Designing a minibinder against a phage DUF559 domain

The target is a DUF559 domain-containing protein from an uncultured Caudovirales phage.

Target sequence: MKHDYSAAVRLACRALQIPEPTAEYVFALPRKFRADFCWIPQQIILEIEGGTWIQGRHSRGESDHEKYNLAASLGYRVFRTTPQKVGNLALYHLIKGLL

Starting binder sequence: MVIELPNGLTAEIGPDLDSPENVAIELIDKDGNLLYIMVATLDGKIVVEDIEVLKFIGLSKEDAERIAKEAAERYRREQ

Backbone model:
Amino acid sequence: MKHDYSAAVRLACRALQIPEPTAEYVFALPRKFRADFCWIPQQIILEIEGGTWIQGRHSRGESDHEKYNLAASLGYRVFRTTPQKVGNLALYHLIKGLL
Amino acid sequence: MVIELPNGLTAEIGPDLDSPENVAIELIDKDGNLLYIMVATLDGKIVVEDIEVLKFIGLSKEDAERIAKEAAERYRREQ
Repeated sequence: MKHDYSAAVRLACRALQIPEPTAEYVFALPRKFRADFCWIPQQIILEIEGGTWIQGRHSRGESDHEKYNLAASLGYRVFRTTPQKVGNLALYHLIKGLL
Repeated sequence: MVIELPNGLTAEIGPDLDSPENVAIELIDKDGNLLYIMVATLDGKIVVEDIEVLKFIGLSKEDAERIAKEAAERYRREQ
């Protein structure tokens, strides 16, 4: 069972020649909130929300509002996608424009 | 459900949790890494447009269309 979207994100980044983000980035210490992926210098977060039938354990929890609000207050730009769209280059075109 | 593909790739097939009328097709490399998720209708039409990334793993648009049709057909048979 696969829980790691890093290879799919890397493939999309390679396709558009943008830098690869840091996976599982911890921010907002001491709270230790964890971003799925982060382009650290630009404070850009990519969150992959939901799941597939194989991976259906990544569900949206109630505490995510606190995480996203705190990220926003610290200057992060949060992009959200689903596993089904993690390879969608349109998202990475938007991110490329902010790098 | 699993379909073997060229170059050591495999496709794992199941329902699309976002749109249960569709099929999700997970493309996996020989090392077990998830490379891409393709979504198709039950009659095998690709729903997500940006399959161009697949050329970086050796799959043409024609390959993607063939995979989507095979996956949808097998998914329907196994319902």

All structures and effects on binding described here come from computer modelling rather than measurement.

Mutant 1. Leu17Glu is predicted to boost binding relative to the starting design. The leucine, in a binder loop, rests against the target's Gly51, Thr52 and Trp53, whereas the glutamate only grazes the target's Ile54 and Gln84. Binder Glu26 also gains a contact with target His3. A charged side chain may be more comfortable in a partly exposed loop, but these contacts do not clearly explain the gain. Glu17 is kept, and this mutant becomes the incumbent, the best design so far.

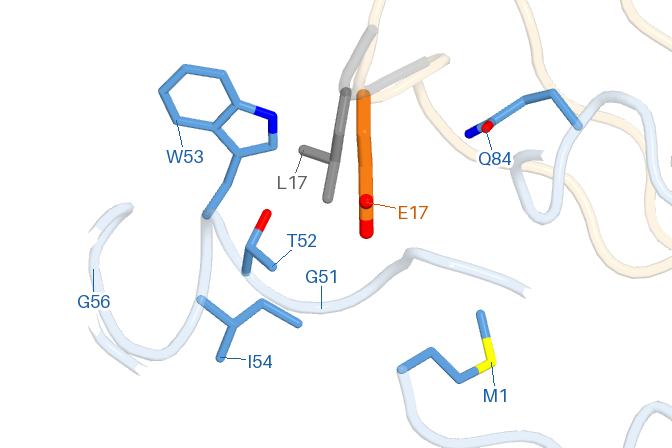
Leu17Glu with target Gly51, Thr52, Trp53, Ile54 and Gln84; the old side chain is gray, the new one orange and the target's residues blue. Dashes in these pictures mark polar contacts in a single prediction; a bond that most other predictions lack is treated as absent in the text.

Mutant 2. With Leu34Gln and Tyr36Phe, the binder is expected to be much weaker, and no reliable complex is modelled. In the incumbent, loop residue Leu34 lies against target His3 and Tyr5 and shares a backbone hydrogen bond with Ala8, while Tyr36, on the fourth strand, covers target Gly87. One mutation makes a hydrophobic contact polar and the other removes a hydroxyl. Either could be responsible.

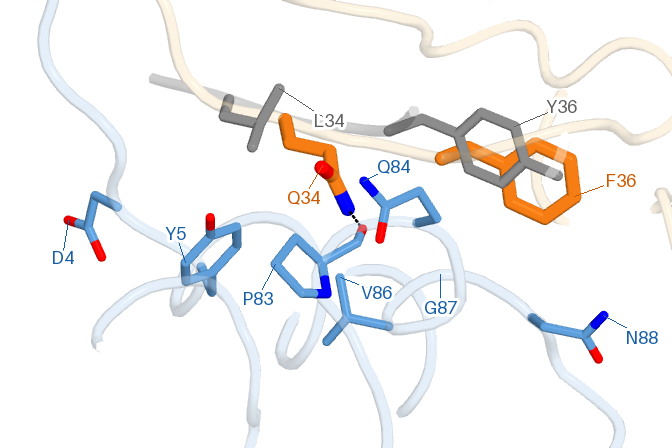
Leu34Gln and Tyr36Phe near target Tyr5, Val86, Gly87 and Asn88.

Mutant 3. The calculation strongly disfavors Leu35Val with Phe56Arg, leaving the binder's placement uncertain. Leu35, on the fourth strand, only brushes target Ala7, Ala8 and Leu11. Phe56, on the binder's first helix, leans on target Ala15 and makes a backbone hydrogen bond to Arg14. Valine shortens the reach of position 35, while arginine brings positive charge to a nonpolar contact beside a target arginine, a plausible mismatch.

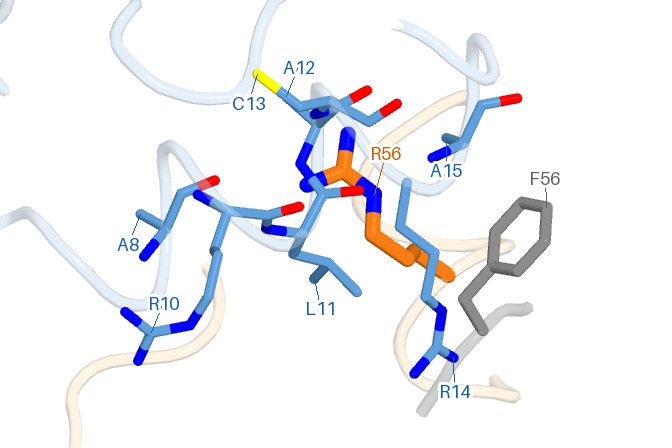
Phe56Arg laid onto the incumbent's pose, with target Leu11, Arg14 and Ala15.

Mutant 4. Glu17Asp together with Phe56Trp gives a far poorer predicted binder, with no trustworthy docked structure. Aspartate keeps the charge of a residue that was scarcely touching the target. Tryptophan enlarges the ring beside target Arg14 and Ala15 and may crowd that helix, although the two effects cannot be separated.

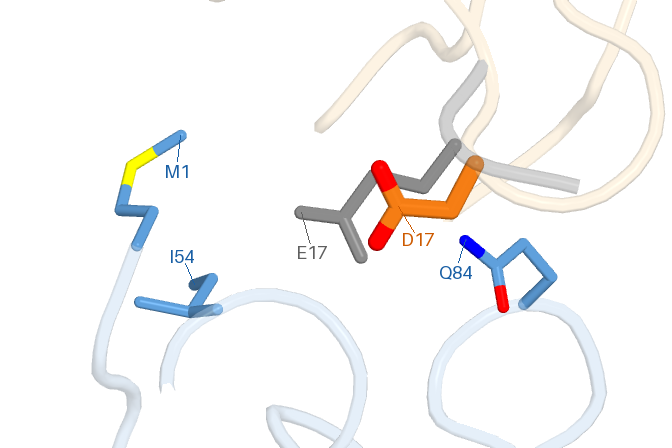
Glu17Asp laid onto the incumbent's pose, with target Met1, Ile54 and Gln84.

Mutant 5. Leu35Val, Val53Asp and Phe56Arg are predicted to diminish binding sharply, and the model settles on no convincing arrangement. Val53, on the binder's first helix, sits against target Leu11 and Leu89, where an aspartate would probably lose water without finding a polar partner. The other two mutations already do badly in mutant 3, however, so this result says little about aspartate itself.

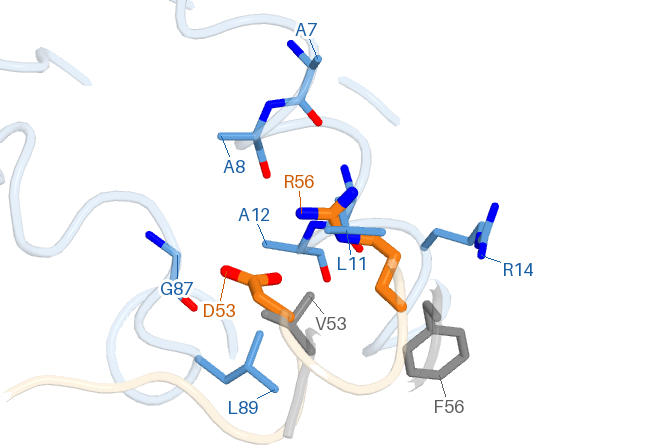
Val53Asp and Phe56Arg laid onto the incumbent's pose, with target Leu11, Arg14 and Leu89.

Mutant 6. The pair Glu26Ala and Leu34Phe is expected to make a weaker binder, whose position on the target is in doubt. Glu26, on the third strand, touches and hydrogen bonds to target His3, and an alanine side chain cannot keep that bond. Phenylalanine preserves the hydrophobic character of position 34, next to target His3 and Tyr5, but adds bulk. The lost hydrogen bond is a possible cause, untested on its own.

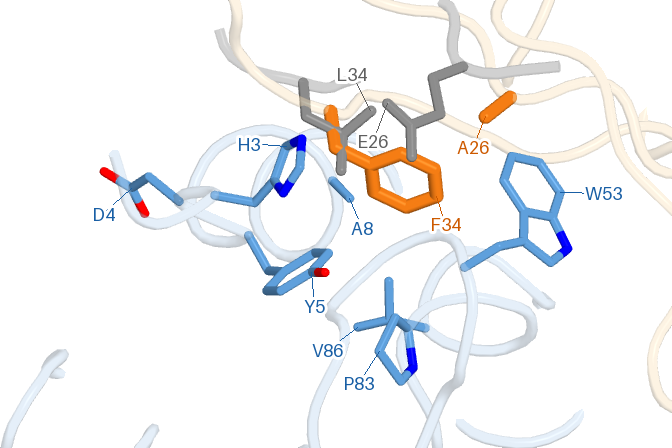
Leu34Phe and Glu26Ala with target His3, Tyr5, Ala8 and Trp53.

Mutant 7. Ile37Thr is heavily disfavored by the calculation, which yields no dependable complex. Ile37, on the fourth strand, packs against target Pro83 and Gln84. Threonine is also branched at the beta carbon, but it is smaller and carries a hydroxyl. With the rest of the interface as it stands, the isoleucine's nonpolar contact seems to help hold the binder in place.

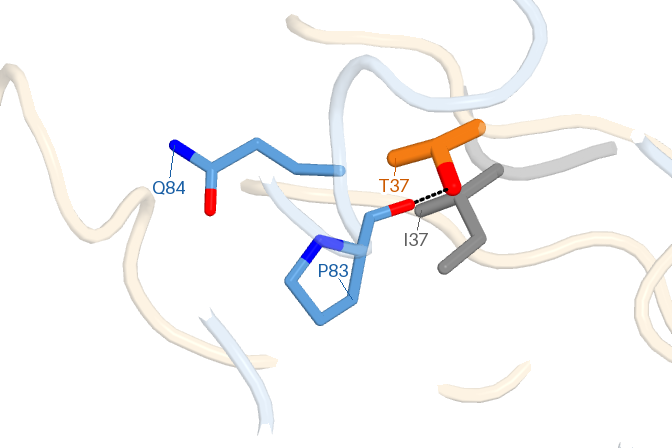
Ile37Thr beside target Pro83 and Gln84.

Mutant 8. Combining Gly14Glu and Val48Ile produces a better predicted binder. Position 14, on the second strand, has no persistent target contact before or after. In the loop preceding the first helix, Val48 likewise makes none, but the larger isoleucine reaches target Lys85. That added packing may help, though an indirect effect of Glu14 is also possible. Both mutations enter the incumbent.

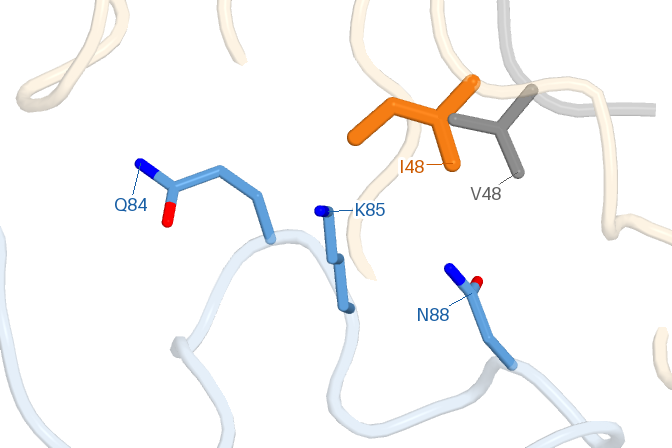
Val48Ile with target Gln84, Lys85 and Asn88.

Mutant 9. Glu17Leu, Pro20Glu and Val53Asp make for a much weaker expected binder with no credible pose. In the current incumbent, Glu17 touches target Ile54 and makes a backbone hydrogen bond to Trp53, and Pro20, in the same loop, rests on that tryptophan. The mutant reverses the first accepted change, removes a rigid proline and puts charge against target Leu11 and Leu89. Any of these could contribute.

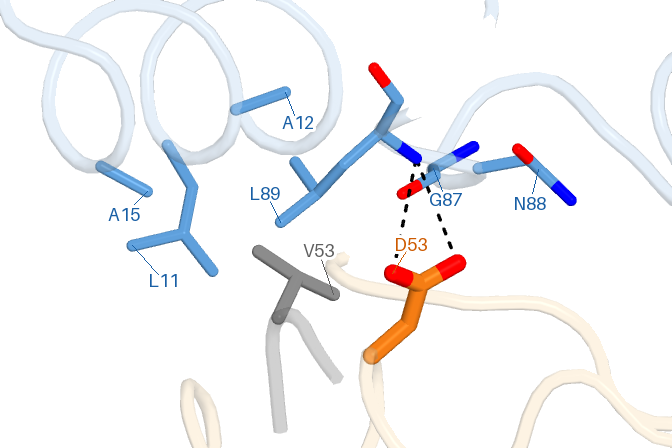
Val53Asp with target Leu11, Ala15 and Leu89.

Mutant 10. For Asp16Glu, Tyr36Arg and Ile37His, the calculation predicts greatly diminished binding and cannot place the binder with confidence. Loop residue Asp16 hydrogen bonds to target Gln84, and lengthening it could upset that geometry. Meanwhile, the fourth strand trades the side chains that cover target Gly87, Pro83 and Gln84 for more polar ones of different shape. The blame cannot be divided.

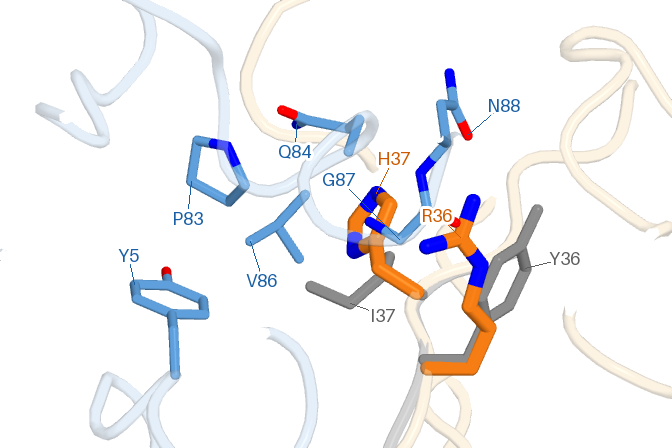
Ile37His and Tyr36Arg laid onto the incumbent's pose, with target Pro83, Gln84 and Gly87.

Mutant 11. Leu34Phe, Ile37Thr and Phe56Leu together are predicted to boost binding, and the binder shifts on the target. Phe34 lacks the leucine's backbone bond to target Ala8, but packs against Tyr5, Ala8 and Val86. Thr37 gives up target Pro83, stays against Gln84 and hydrogen bonds to its backbone. Leu56 meets target Leu11, Arg14 and Ala15, where the phenylalanine packed only against Ala15. Elsewhere, binder Pro15 gains a backbone hydrogen bond to target Gln84, Glu17 bonds to target Thr82, and Asp16 exchanges its bond to Gln84 for a salt bridge with Lys85. Binder Val39 and Ile48 lose their contacts. Threonine alone is strongly disfavored in mutant 7, so its fit here probably depends on its companions and the shifted pose. All three mutations are carried forward.

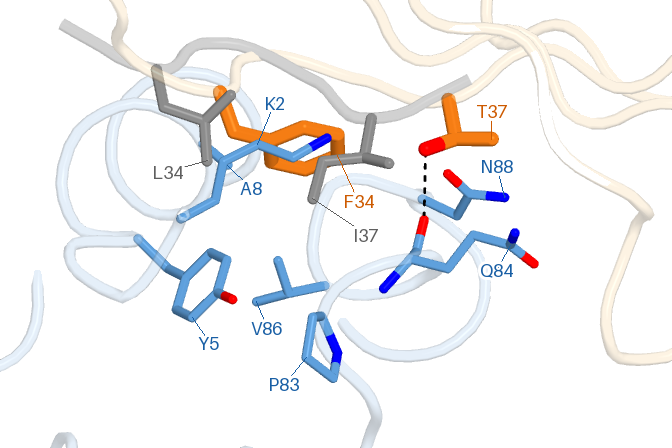
Leu34Phe and Ile37Thr with target Tyr5, Ala8, Pro83, Gln84 and Val86.

Mutant 12. Glu26Asn, Tyr36His and Thr37Gln yield a poorer predicted binder. Glu26 hydrogen bonds to target Gln84, which the shorter asparagine hardly reaches. His36 bonds to the backbone of target Gly87 but loses the tyrosine's packing on Gly87 and Asn88. Gln37 retains the bond to the Gln84 backbone and adds one to target Lys85. Binder Glu14 and Asp18 gain contacts too, while Asn33 leaves target Ala7. Evidently, new hydrogen bonds need not make up for what is lost.

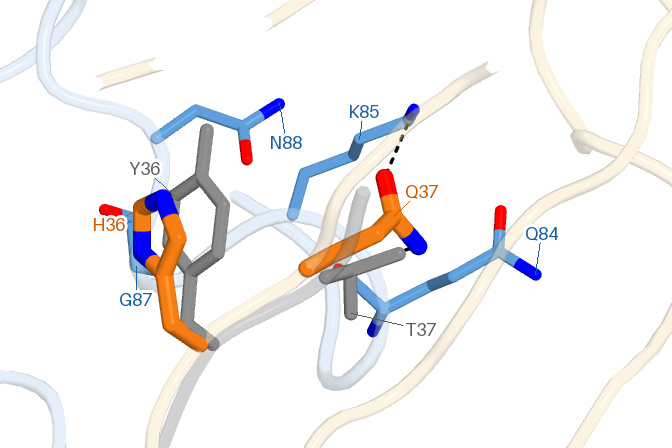
Thr37Gln and Tyr36His with target Gln84, Lys85, Gly87 and Asn88.

Mutant 13. Predicted binding is essentially unchanged by Glu17Asp, Glu52Lys and Ile57Leu. Asp17 keeps the backbone bond and packing with target Gln84 but loses Thr82 and Lys85. On the first helix, position 52 only skims the target with either charge, and Leu57 rests on target Leu11 as isoleucine does. Binder Leu35 and Val53 gain packing on target Ala7 and Leu11, respectively, so small gains and losses may cancel. The incumbent stays.

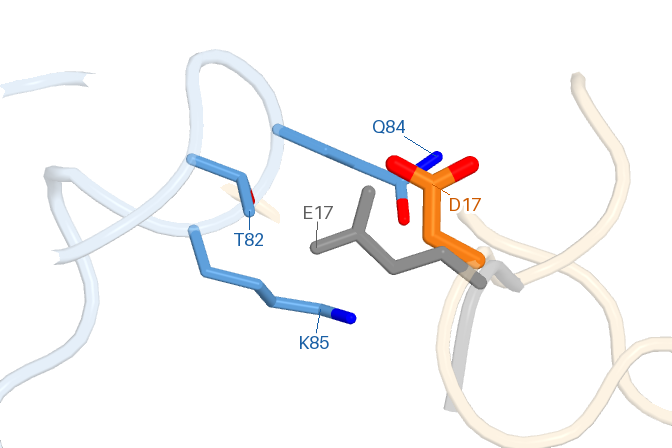
Glu17Asp with target Thr82, Gln84 and Lys85.

Mutant 14. Phe34Gln is disfavored by the calculation. The glutamine hydrogen bonds to the backbone of target Pro83 but abandons the ring's contacts with Tyr5, Ala8 and Val86. Binder Glu14 also gains a bond to target Gln84 as Glu26 loses one. This single mutation suggests that hydrophobic packing is worth more at position 34 than a polar contact, consistent with mutant 2.

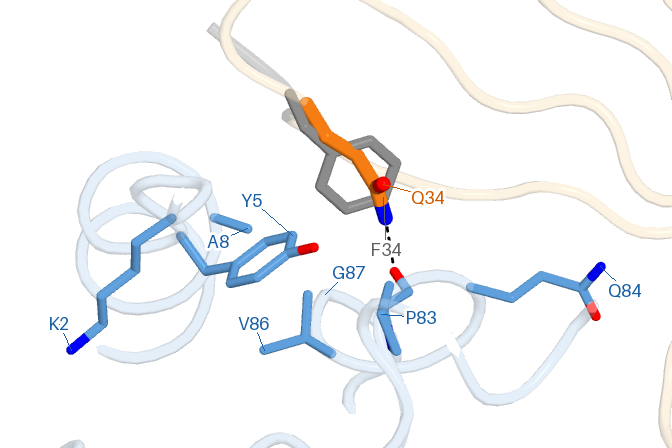
Phe34Gln with target Tyr5, Ala8, Pro83 and Val86.

Mutant 15. Glu65Lys and Arg77Glu leave predicted binding about level. Both lie on the binder's second helix, and neither has a lasting target contact with either charge, which probably explains the indifference. Neither is adopted.

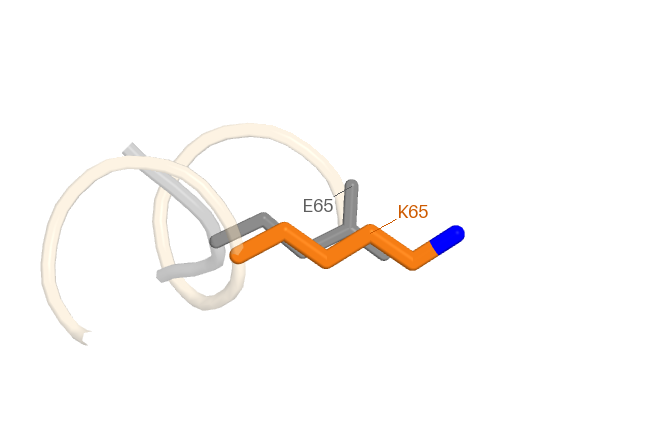
Glu65Lys, with no target residue close enough to draw.

Mutant 16. With Val2Thr and Lys45Glu, the binder is expected to be about as strong as the incumbent. Position 2, on the first strand, and position 45, in a loop, stay out of steady contact before and after, so their chemistry seems to matter little to the interface. The incumbent stands.

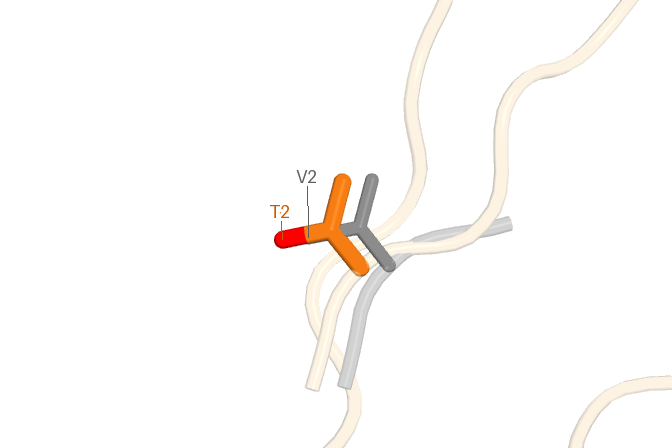
Val2Thr, with no target residue close enough to draw.

The best design overall is mutant 11, carrying Gly14Glu, Leu17Glu, Leu34Phe, Ile37Thr, Val48Ile and Phe56Leu. It is a far better predicted binder than the starting design, and its interface is modelled with confidence.

Final binder sequence: MVIELPNGLTAEIEPDEDSPENVAIELIDKDGNFLYTMVATLDGKIVIEDIEVLKLIGLSKEDAERIAKEAAERYRREQ

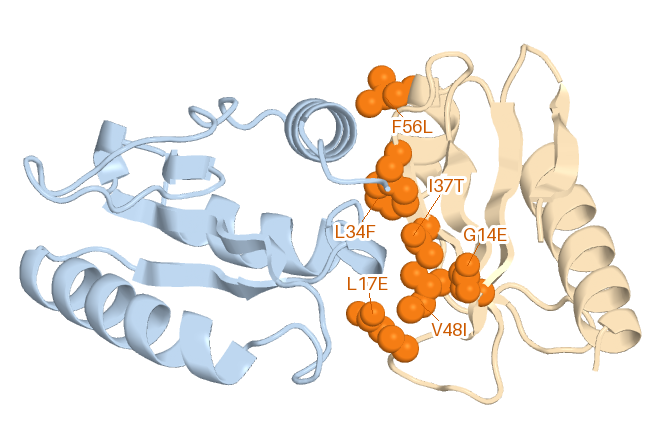
The final complex, with the target pale blue, the binder pale orange and side chains that differ from the start as orange spheres.

For this target, the predictions favor a binder that serves two kinds of surface. The first is mostly nonpolar. Binder Phe34 covers target Tyr5, Ala8 and Val86, and Tyr36 covers Gly87 and Asn88. Binder Leu35, Val53, Leu56 and Ile57 supply aliphatic side chains for the patch formed by target Leu11, Ala15 and Leu89, with binder Asp50 bonding to the Leu89 backbone. The second is polar and centres on target Thr82, Gln84 and Lys85. Here the models favor an acidic loop, with binder Asp16 and Asp18 pairing with Lys85 and Glu17 bonding to Thr82. Binder Glu26, Thr37 and the backbone of Pro15 provide hydrogen bonds to Gln84.

The predictions argue against glutamine at binder position 34, and against threonine at 37 without its accompanying mutations. On the weaker evidence of combined mutations, they also discourage charge at 53 or 56, tryptophan at 56, shortening Glu26 and replacing Tyr36. Changes at positions away from the interface, such as 2, 45, 65 and 77, make little predicted difference.